# Fitting a nanobody to a GntR-type protein

The surface this nanobody covers is built mostly from helices and loops, with charged side chains scattered among hydrophobic ones. It belongs to an HTH gntR-type domain-containing protein from Burkholderiales. Every structure and binding label here comes from computation rather than experiment.

The target: MSGLDTQAFIPGQRLVEADLSAHFGVGRNSVREALQRLAAEGVVILLRHRGAVIRSLGLQDTLDVLDVAERMTGLLARSAARAGRSRDRNAQLRQAVKDLVAADRSQDASGFSRARRNFYRALLQLSGSQELRRLFPAIHMPIVHAQHRLPTLQKLRLDDYRHIARAVVSGDEEAADAAGSDHVRNVRAAILENAPPP

The starting nanobody: QVQLQESGGGLVQAGGSLRLSCAASGTDSDLFWTGWYRQAPGKQREWVAGINDFEFTEYADFVKGRFTISRDNAKNTVFLQMNSLKPEDTAVYYCNRLFFLGGLLYGPWGKGTQVTVSS

Modelled complex:
Amino acid sequence: MSGLDTQAFIPGQRLVEADLSAHFGVGRNSVREALQRLAAEGVVILLRHRGAVIRSLGLQDTLDVLDVAERMTGLLARSAARAGRSRDRNAQLRQAVKDLVAADRSQDASGFSRARRNFYRALLQLSGSQELRRLFPAIHMPIVHAQHRLPTLQKLRLDDYRHIARAVVSGDEEAADAAGSDHVRNVRAAILENAPPP
Amino acid sequence: QVQLQESGGGLVQAGGSLRLSCAASGTDSDLFWTGWYRQAPGKQREWVAGINDFEFTEYADFVKGRFTISRDNAKNTVFLQMNSLKPEDTAVYYCNRLFFLGGLLYGPWGKGTQVTVSS
């Protein structure tokens, strides 16, 4: 079923620069730059020999990515906490939490997803780190996929986001780091608990 | 189904400015990349600029300093501000967006908007 859409790419699909150049009618330099950007976004994995592969993450690969995500989410929250007390700068984070709560109460899954994206945007804004803006999507995609498989865990995620936001707004770098790391650990535990047996 | 609509093209004199828009409809998905591309007659389509969902931006060398990509998260719209336009910038400009839906990666293209820069 997957990959029947003419514009869809399936997980594990190999992307060869020459084939992409011919298929899309773009120069090889443009393809190479696009593949590098897709890799930075966590969409593809660059290959040694001029190409990339669409990420296809089995359970072990997902857990490996979550190990990195744990550190990066903790770092993001810690970095955001450095500016977290600034009321003008933390307004977007406070609003995102309000929107998360409202979407949860109204069982609005689309609104929850939008508020969650705004929550991370607010953290990235507070962090002031261009490198985190560039790198964070790489670890975020596997988490998003796992969360979409476990929609009943929205309440757990809401509690985690509230904890992170509280620590960030208080300016407590260590608590923010711990809250961010703990969120990823909770995601990992949920994935392991709900993993299908082989 | 996600649909992309480019707008803002037109005819402008060299040195002028245009602002292109790429609006997405049909889903409020996890948008991870939006790229602007262009294709001049008889040439291959080439990448111009890109922005990720968290506002990290990159530019092709030939437009750096002249073009600015940005987004309006509330409207799910990405803009390309093109300043100091040159006749060499004449092309059809396309946007491309990458997102996940149902475990599949999608990369639809818009239909393009014509930019013509007269000398």

Numbering runs sequentially along each chain, with no antibody scheme. Each mutant is built on and compared with the baseline, the best design so far. We begin with a nanobody that cannot be placed reliably on the target.

## 1. D28Q, N52Y and Y106K

Q: Quick check on D28Q, N52Y and Y106K: predicted gain, loss or wash?

A: Loss. The substitutions remove a charge from CDR1, add a ring to CDR2 and trade a ring for a positive charge in CDR3. Neither design has a trustworthy placement, so contacts cannot explain the drop.

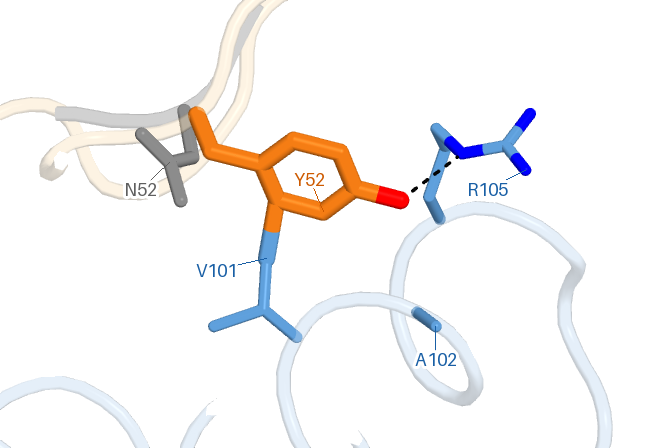
N52Y near target Val101, Ala102 and Arg105, with the old binder overlaid on the new pose; old side chains are gray, new ones orange and target residues blue. Only one of the repeated predictions is pictured each time, with dashes for its possible hydrogen bonds; the description keeps to bonds found in a majority of the models.

## 2. G103R

Q: Does G103R hold its ground in predicted binding?

A: No, it falls behind. A flexible CDR3 glycine becomes a long, positive arginine. The binding mode stays uncertain, so the cause is unclear.

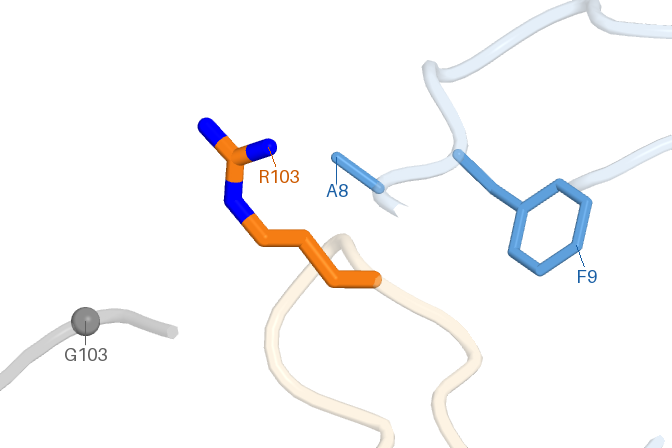
G103R near target Ala8 and Phe9, with the old binder overlaid on the new pose.

## 3. D28S

Q: Verdict on D28S?

A: Predicted to be detrimental. Both mutants that remove this CDR1 aspartate fare worse, hinting that its charge is useful, though there is no dependable pose to check.

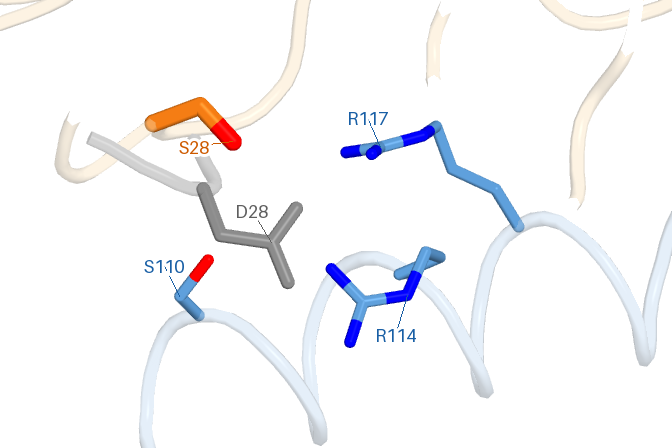
D28S with target Ser110, Arg114 and Arg117.

## 4. G107I

Q: Is G107I a predicted gain, loss or wash?

A: Gain, and the new baseline. A credible pose emerges, in which CDR3's Ile107 rests against the target's Phe9 and Phe24 and forms a backbone-to-backbone hydrogen bond with target Gln7. Glycine offers those rings no side chain, whereas isoleucine supplies a branched hydrophobic surface that probably anchors the loop.

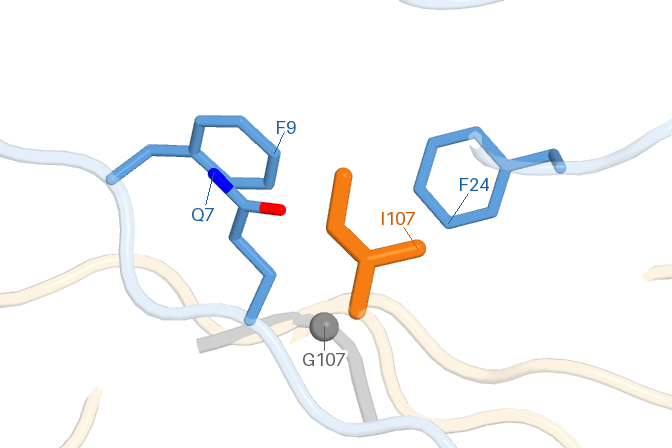
G107I with target Gln7, Phe9 and Phe24.

## 5. F54L and F56Y

Q: Is predicted binding preserved with F54L and F56Y?

A: No, it's reduced, and the pose becomes unreliable. In the baseline, CDR2's Phe54 nestles among the target's Tyr120, Arg121, Leu124, Phe136, Pro137 and His140, while binder Phe56 lies along target Arg133 and Arg134. Leucine may fill that pocket less well, but the two substitutions cannot be separated here.

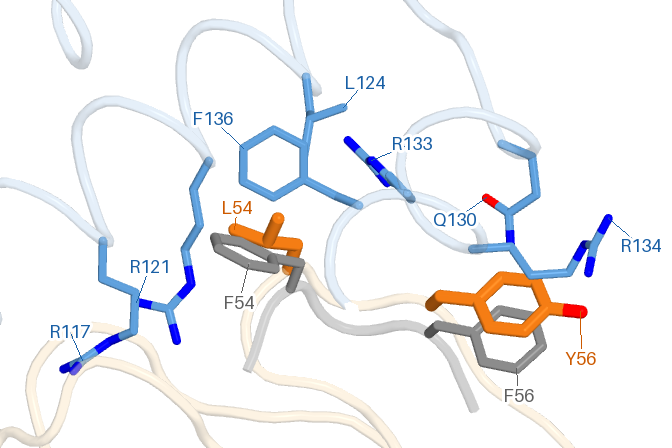
F54L and F56Y with target residues including Arg121, Leu124, Arg133, Arg134 and Phe136.

## 6. F32Y, W33K and L105D

Q: What's the verdict on F32Y, W33K and L105D?

A: Detrimental in the prediction, with no convincing placement left. In the baseline, CDR1's Phe32 contacts target Val43, its neighbor Trp33 covers target Arg37 and Glu41, and CDR3's Leu105 meets target Phe9 through both packing and a backbone hydrogen bond. All three become more polar, and any could be responsible.

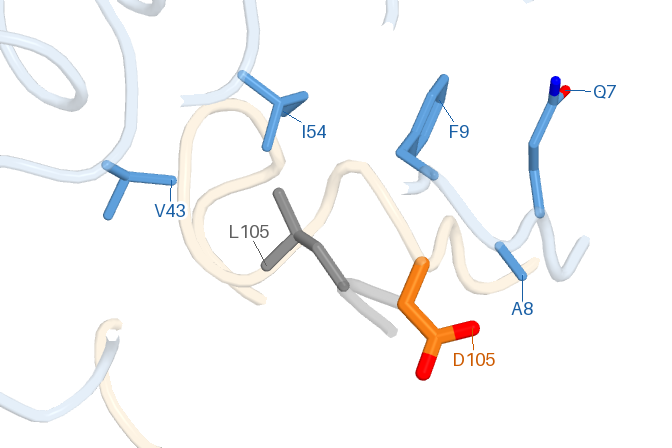
L105D overlaid on the earlier pose, with target Gln7, Ala8, Phe9, Val43 and Ile54.

## 7. L31E, F56Y and F100L

Q: Quick check on L31E, F56Y and F100L: which way does the prediction go?

A: It's a gain, and all three carry forward. CDR1 position 31 has no lasting target contact either way, and CDR2's Tyr56 lies along target Arg133 and Arg134 just as phenylalanine does. CDR3's Leu100 grazes target Val43 and Met141, where phenylalanine has no consistent partner.

Elsewhere, binder Leu105 picks up target Leu38, and binder Asn52 loses its hydrogen bond to target Glu41. These modest changes don't clearly explain the gain, but F56Y is evidently tolerated in this company.

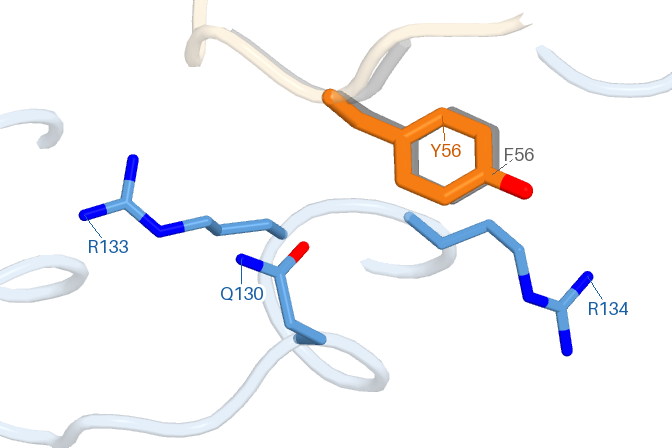
F56Y with target Gln130, Arg133 and Arg134.

## 8. F32L, D53Q and L104A

Q: Does predicted binding survive F32L, D53Q and L104A?

A: It survives and improves, giving a new baseline. CDR1's Leu32 keeps target Val43 and Met141 but releases Leu38 and Glu41. CDR2's Gln53 gives up the aspartate's salt bridges to target Arg117 and Arg121, retaining a backbone hydrogen bond to the latter. CDR3's Ala104 keeps target Ile10 and leaves Ala8.

Meanwhile, framework Tyr37 gains target Val26 and binder Phe54 gains target His140, although binder Leu105 stops leaning on target Phe9. Trimming side chains may let the whole nanobody seat better; no single substitution can claim the credit.

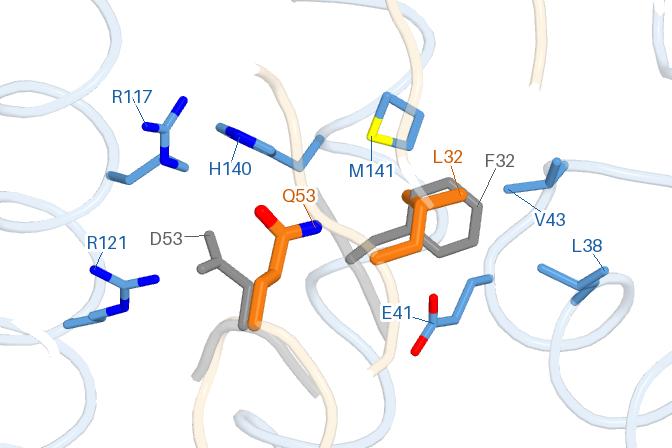
F32L and D53Q with target residues including Val43, Arg117, Arg121 and Met141.

## 9. W33E and E55D

Q: Verdict on W33E and E55D?

A: Predicted to be beneficial, so both join the baseline. CDR1's Trp33 lies against target Arg37 and Glu41, hydrogen bonding to the latter. Its replacement, Glu33, forms a salt bridge with that arginine, despite sitting near the like-charged Glu41. CDR2's shorter Asp55 retains the salt bridge to target Arg133.

Binder Glu58 loses its own bridge to target Arg37, and framework Arg71 settles against target Arg121. The new charge pairing may be the better arrangement, though neither substitution is tested alone.

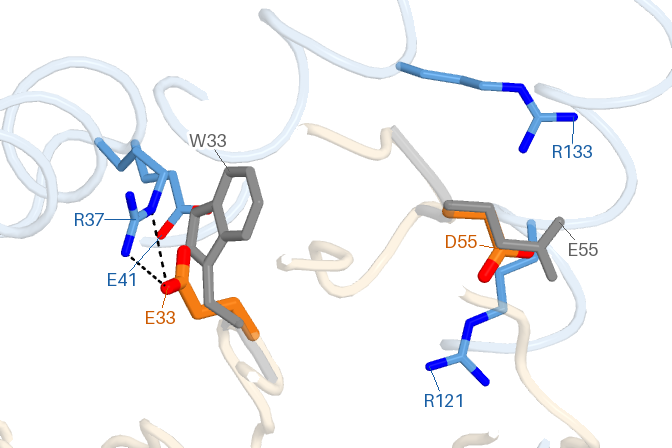
W33E and E55D with target Arg37, Glu41, Arg121 and Arg133.

## 10. S29F

Q: Gain, loss or wash for S29F?

A: A predicted loss. CDR1's Ser29 only skims target Arg117. Phe29 makes a backbone hydrogen bond to it, but the ring finds nothing to rest on. Leaving a hydrophobic group without a partner may be the cost.

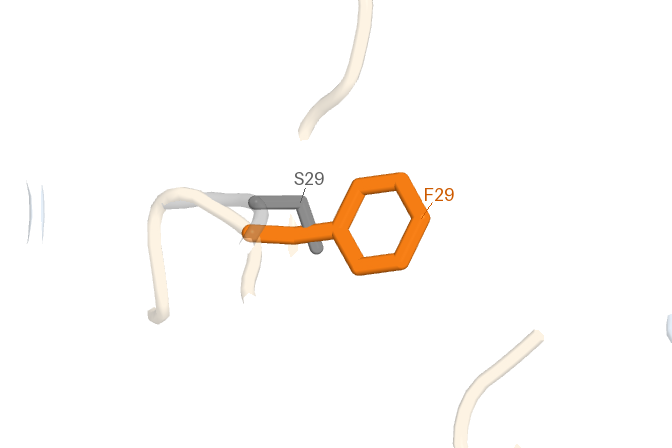
S29F, with no target residue close enough to be drawn.

## 11. S29F and G103S

Q: Is predicted binding preserved when S29F comes with G103S?

A: No, it's reduced. Binder Phe29 merely brushes target Arg117. In CDR3, Gly103 lightly touches target Pro11 and His145, whereas Ser103 presses on Pro11 and neighboring Ala104 loses target Ile10. Serine may nudge the loop out of place, but S29F already loses ground alone.

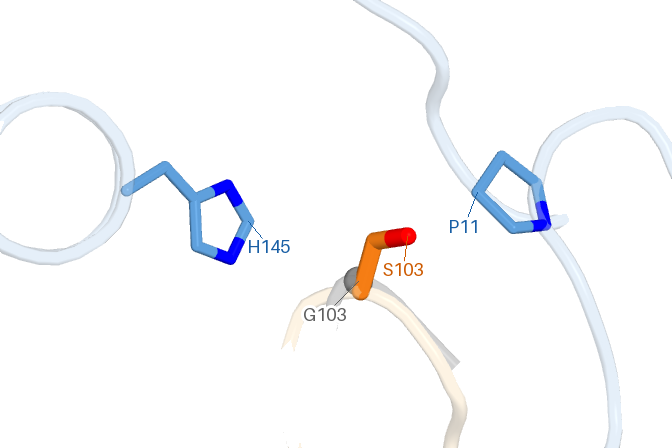
G103S with target Pro11 and His145.

## 12. F54L and G103S

Q: How do F54L and G103S fare together?

A: They are predicted to be detrimental. Binder Leu54 keeps most of the pocket and the backbone hydrogen bond to target Arg133, but no longer reaches target Tyr120. Binder Ser103 again meets target Pro11.

Binder Asp55 gains a salt bridge to target Arg121, while CDR1 loses hold of target Met141 and Val144. An underfilled pocket is a plausible cause, with serine's share unknown.

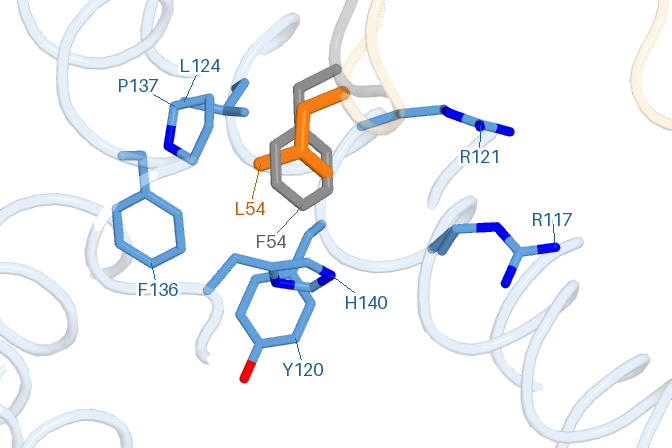
F54L with target residues including Tyr120, Leu124, Phe136, Pro137 and His140.

## 13. L105K

Q: Quick check on L105K: predicted gain, loss or wash?

A: A large loss. CDR3's Leu105 sits against target Val43 and Ile54, and its backbone hydrogen bonds to that of target Phe9. Lys105 gives all this up for a faint contact with target Gln7, and the pose shifts. CDR1 finds new salt bridges to target Arg117 and Arg121 but loses Arg116, Val43 and Val144.

Burying a charge is costly, which probably explains why this hydrophobic site suits leucine. The earlier mutant containing L105D fits that reading.

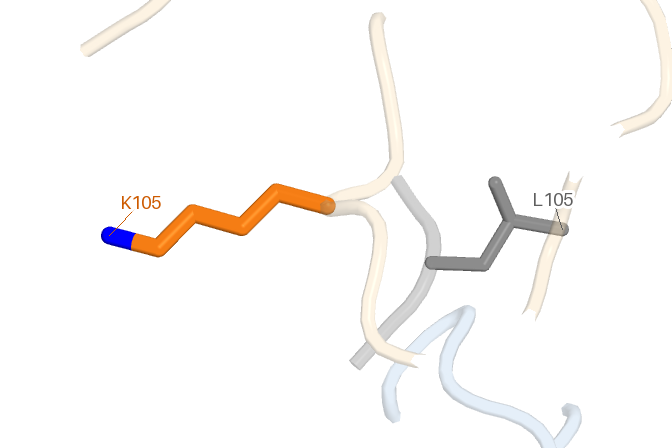
L105K, with the old binder overlaid on the new pose and no target residue close enough to be drawn.

## 14. Q53W and F54Y

Q: Is predicted binding preserved with Q53W and F54Y?

A: Yes, essentially preserved, and the baseline stays. CDR2's Trp53 keeps the backbone hydrogen bond to target Arg121 and adds contact with Arg117 and His140. Binder Tyr54 holds target Leu124 and Pro137 but loses Tyr120, Phe136 and His140.

CDR2 also lets go of target Arg133, with binder Asp55 bridging to Arg121 instead. The tryptophan's added surface may offset a poorer fit for tyrosine.

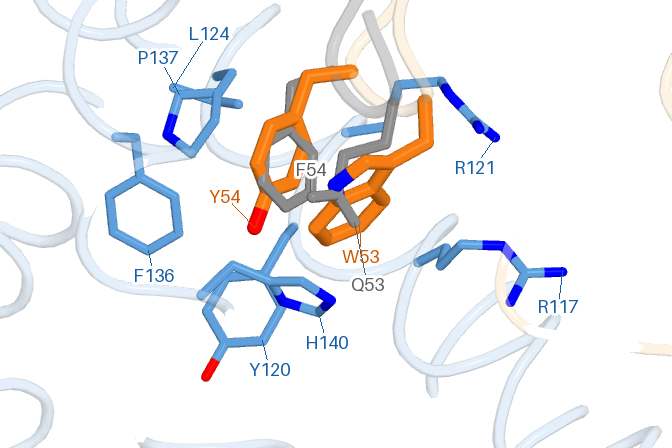
Q53W and F54Y with target residues including Arg117, Tyr120, Leu124, Pro137 and His140.

## 15. D30Y, F54Q and P108S

Q: Verdict on D30Y, F54Q and P108S?

A: Detrimental, the prediction says. CDR1's Asp30 forms salt bridges with target Arg116 and Arg117 and contacts Val144, whereas Tyr30 has no regular partner. Binder Gln54 keeps only target Pro137 from the pocket. CDR3's Ser108 turns proline's slight contact with target Thr6 into a hydrogen bond, which seems too little to repay the lost charge pairing and hydrophobic burial.

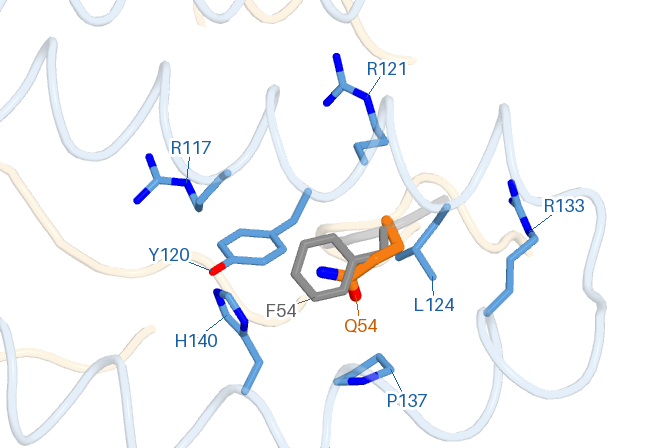
F54Q with target residues including Tyr120, Leu124, Arg133, Pro137 and His140.

## 16. Y56H, L100R and I107L

Q: Do Y56H, L100R and I107L add up to a predicted gain, loss or wash?

A: A large loss. CDR2's His56 keeps target Arg134 but drops Arg133. In CDR3, Leu100 rests on target Met141 and His145, while Arg100 turns to Ile143 and Ala146. Binder Leu107 retains target Phe24 but misses Phe9. CDR1 also loses target Met141 and Val144. Several anchors loosen together, so the blame can't be assigned.

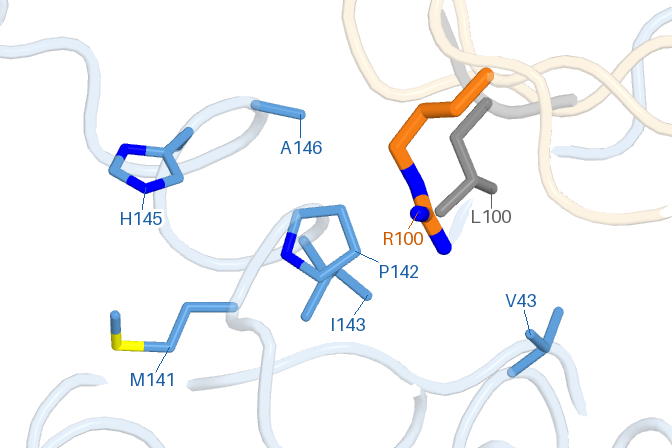
L100R with target residues including Met141, Ile143, His145 and Ala146.

## 17. Y106S

Q: Does Y106S maintain predicted binding?

A: No, it's reduced. CDR3's Tyr106 lies against target Ala8, while the much smaller serine only grazes target Gln7. With nothing else substituted, the ring's lost surface is the likely reason.

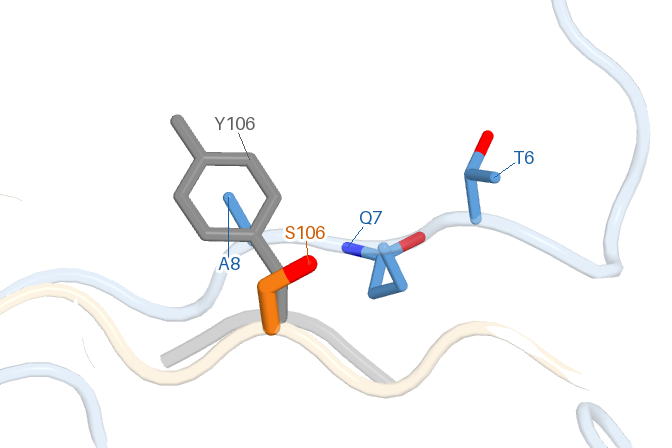
Y106S with target Thr6, Gln7 and Ala8.

## 18. L32Y, Y56F and I107S

Q: And the verdict on L32Y, Y56F and I107S?

A: Predicted to be strongly detrimental. CDR1's Tyr32 keeps target Val43, trades Met141 for Leu38, Glu41 and Pro137, and hydrogen bonds to Glu41. Binder Phe56 still lies along target Arg133 and Arg134. CDR3's Ser107 loses target Phe9 and scarcely reaches Phe24.

The pose shifts, and binder Asp30 parts from target Arg116 and Val144. Losing the isoleucine anchor is a natural suspect, though the bulkier Tyr32 may contribute.

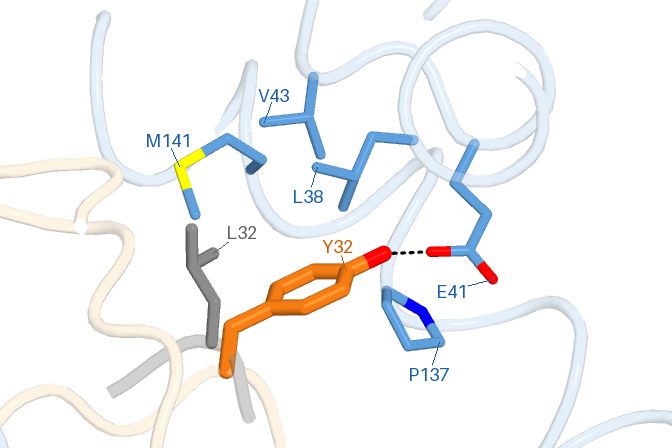
L32Y with target Leu38, Glu41, Val43, Pro137 and Met141.

## What this target wants

The best design is mutant 9, carrying L31E, F32L, W33E, D53Q, E55D, F56Y, F100L, L104A and G107I. It is predicted to bind far better than the start, with moderate confidence in its interface.

Its sequence: QVQLQESGGGLVQAGGSLRLSCAASGTDSDELETGWYRQAPGKQREWVAGINQFDYTEYADFVKGRFTISRDNAKNTVFLQMNSLKPEDTAVYYCNRLFLLGGALYIPWGKGTQVTVSS

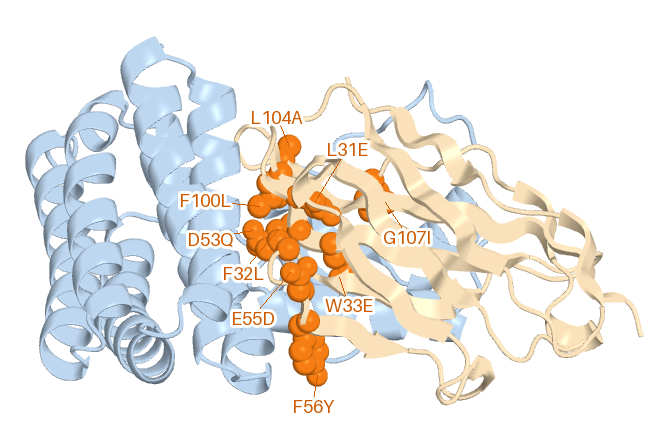
The final complex, with the target pale blue, the binder pale orange and side chains that differ from the start as orange spheres.

The predictions favor a hydrophobic CDR3, and single substitutions give the clearest evidence here: Ile107 against target Phe9 and Phe24, Leu105 against target Val43 and Ile54, and Tyr106 over target Ala8. Nearby, binder Leu32 and Leu100 share target Met141, and framework Tyr37 and Trp109 cover target Val26.

In CDR2, they favor Phe54 in the pocket lined by target Tyr120, Leu124, Phe136, Pro137 and His140, although its replacements always come with other substitutions. Tyrosine or phenylalanine at binder position 56 suits target Arg133 and Arg134.

Around these anchors, acidic side chains meet the target's arginines: Asp28 with Arg114, Asp30 with Arg116 and Arg117, Glu33 with Arg37, and Asp55 with Arg133. Not every salt bridge is needed, since the design improves while losing those of binder Asp53.

The predictions argue against charge at binder position 105, a small polar residue at 106 or 107, phenylalanine at 29, and replacing Gly103. They favor keeping the hydrophobic anchors seated, since new polar contacts repeatedly fail to make up for disturbing them.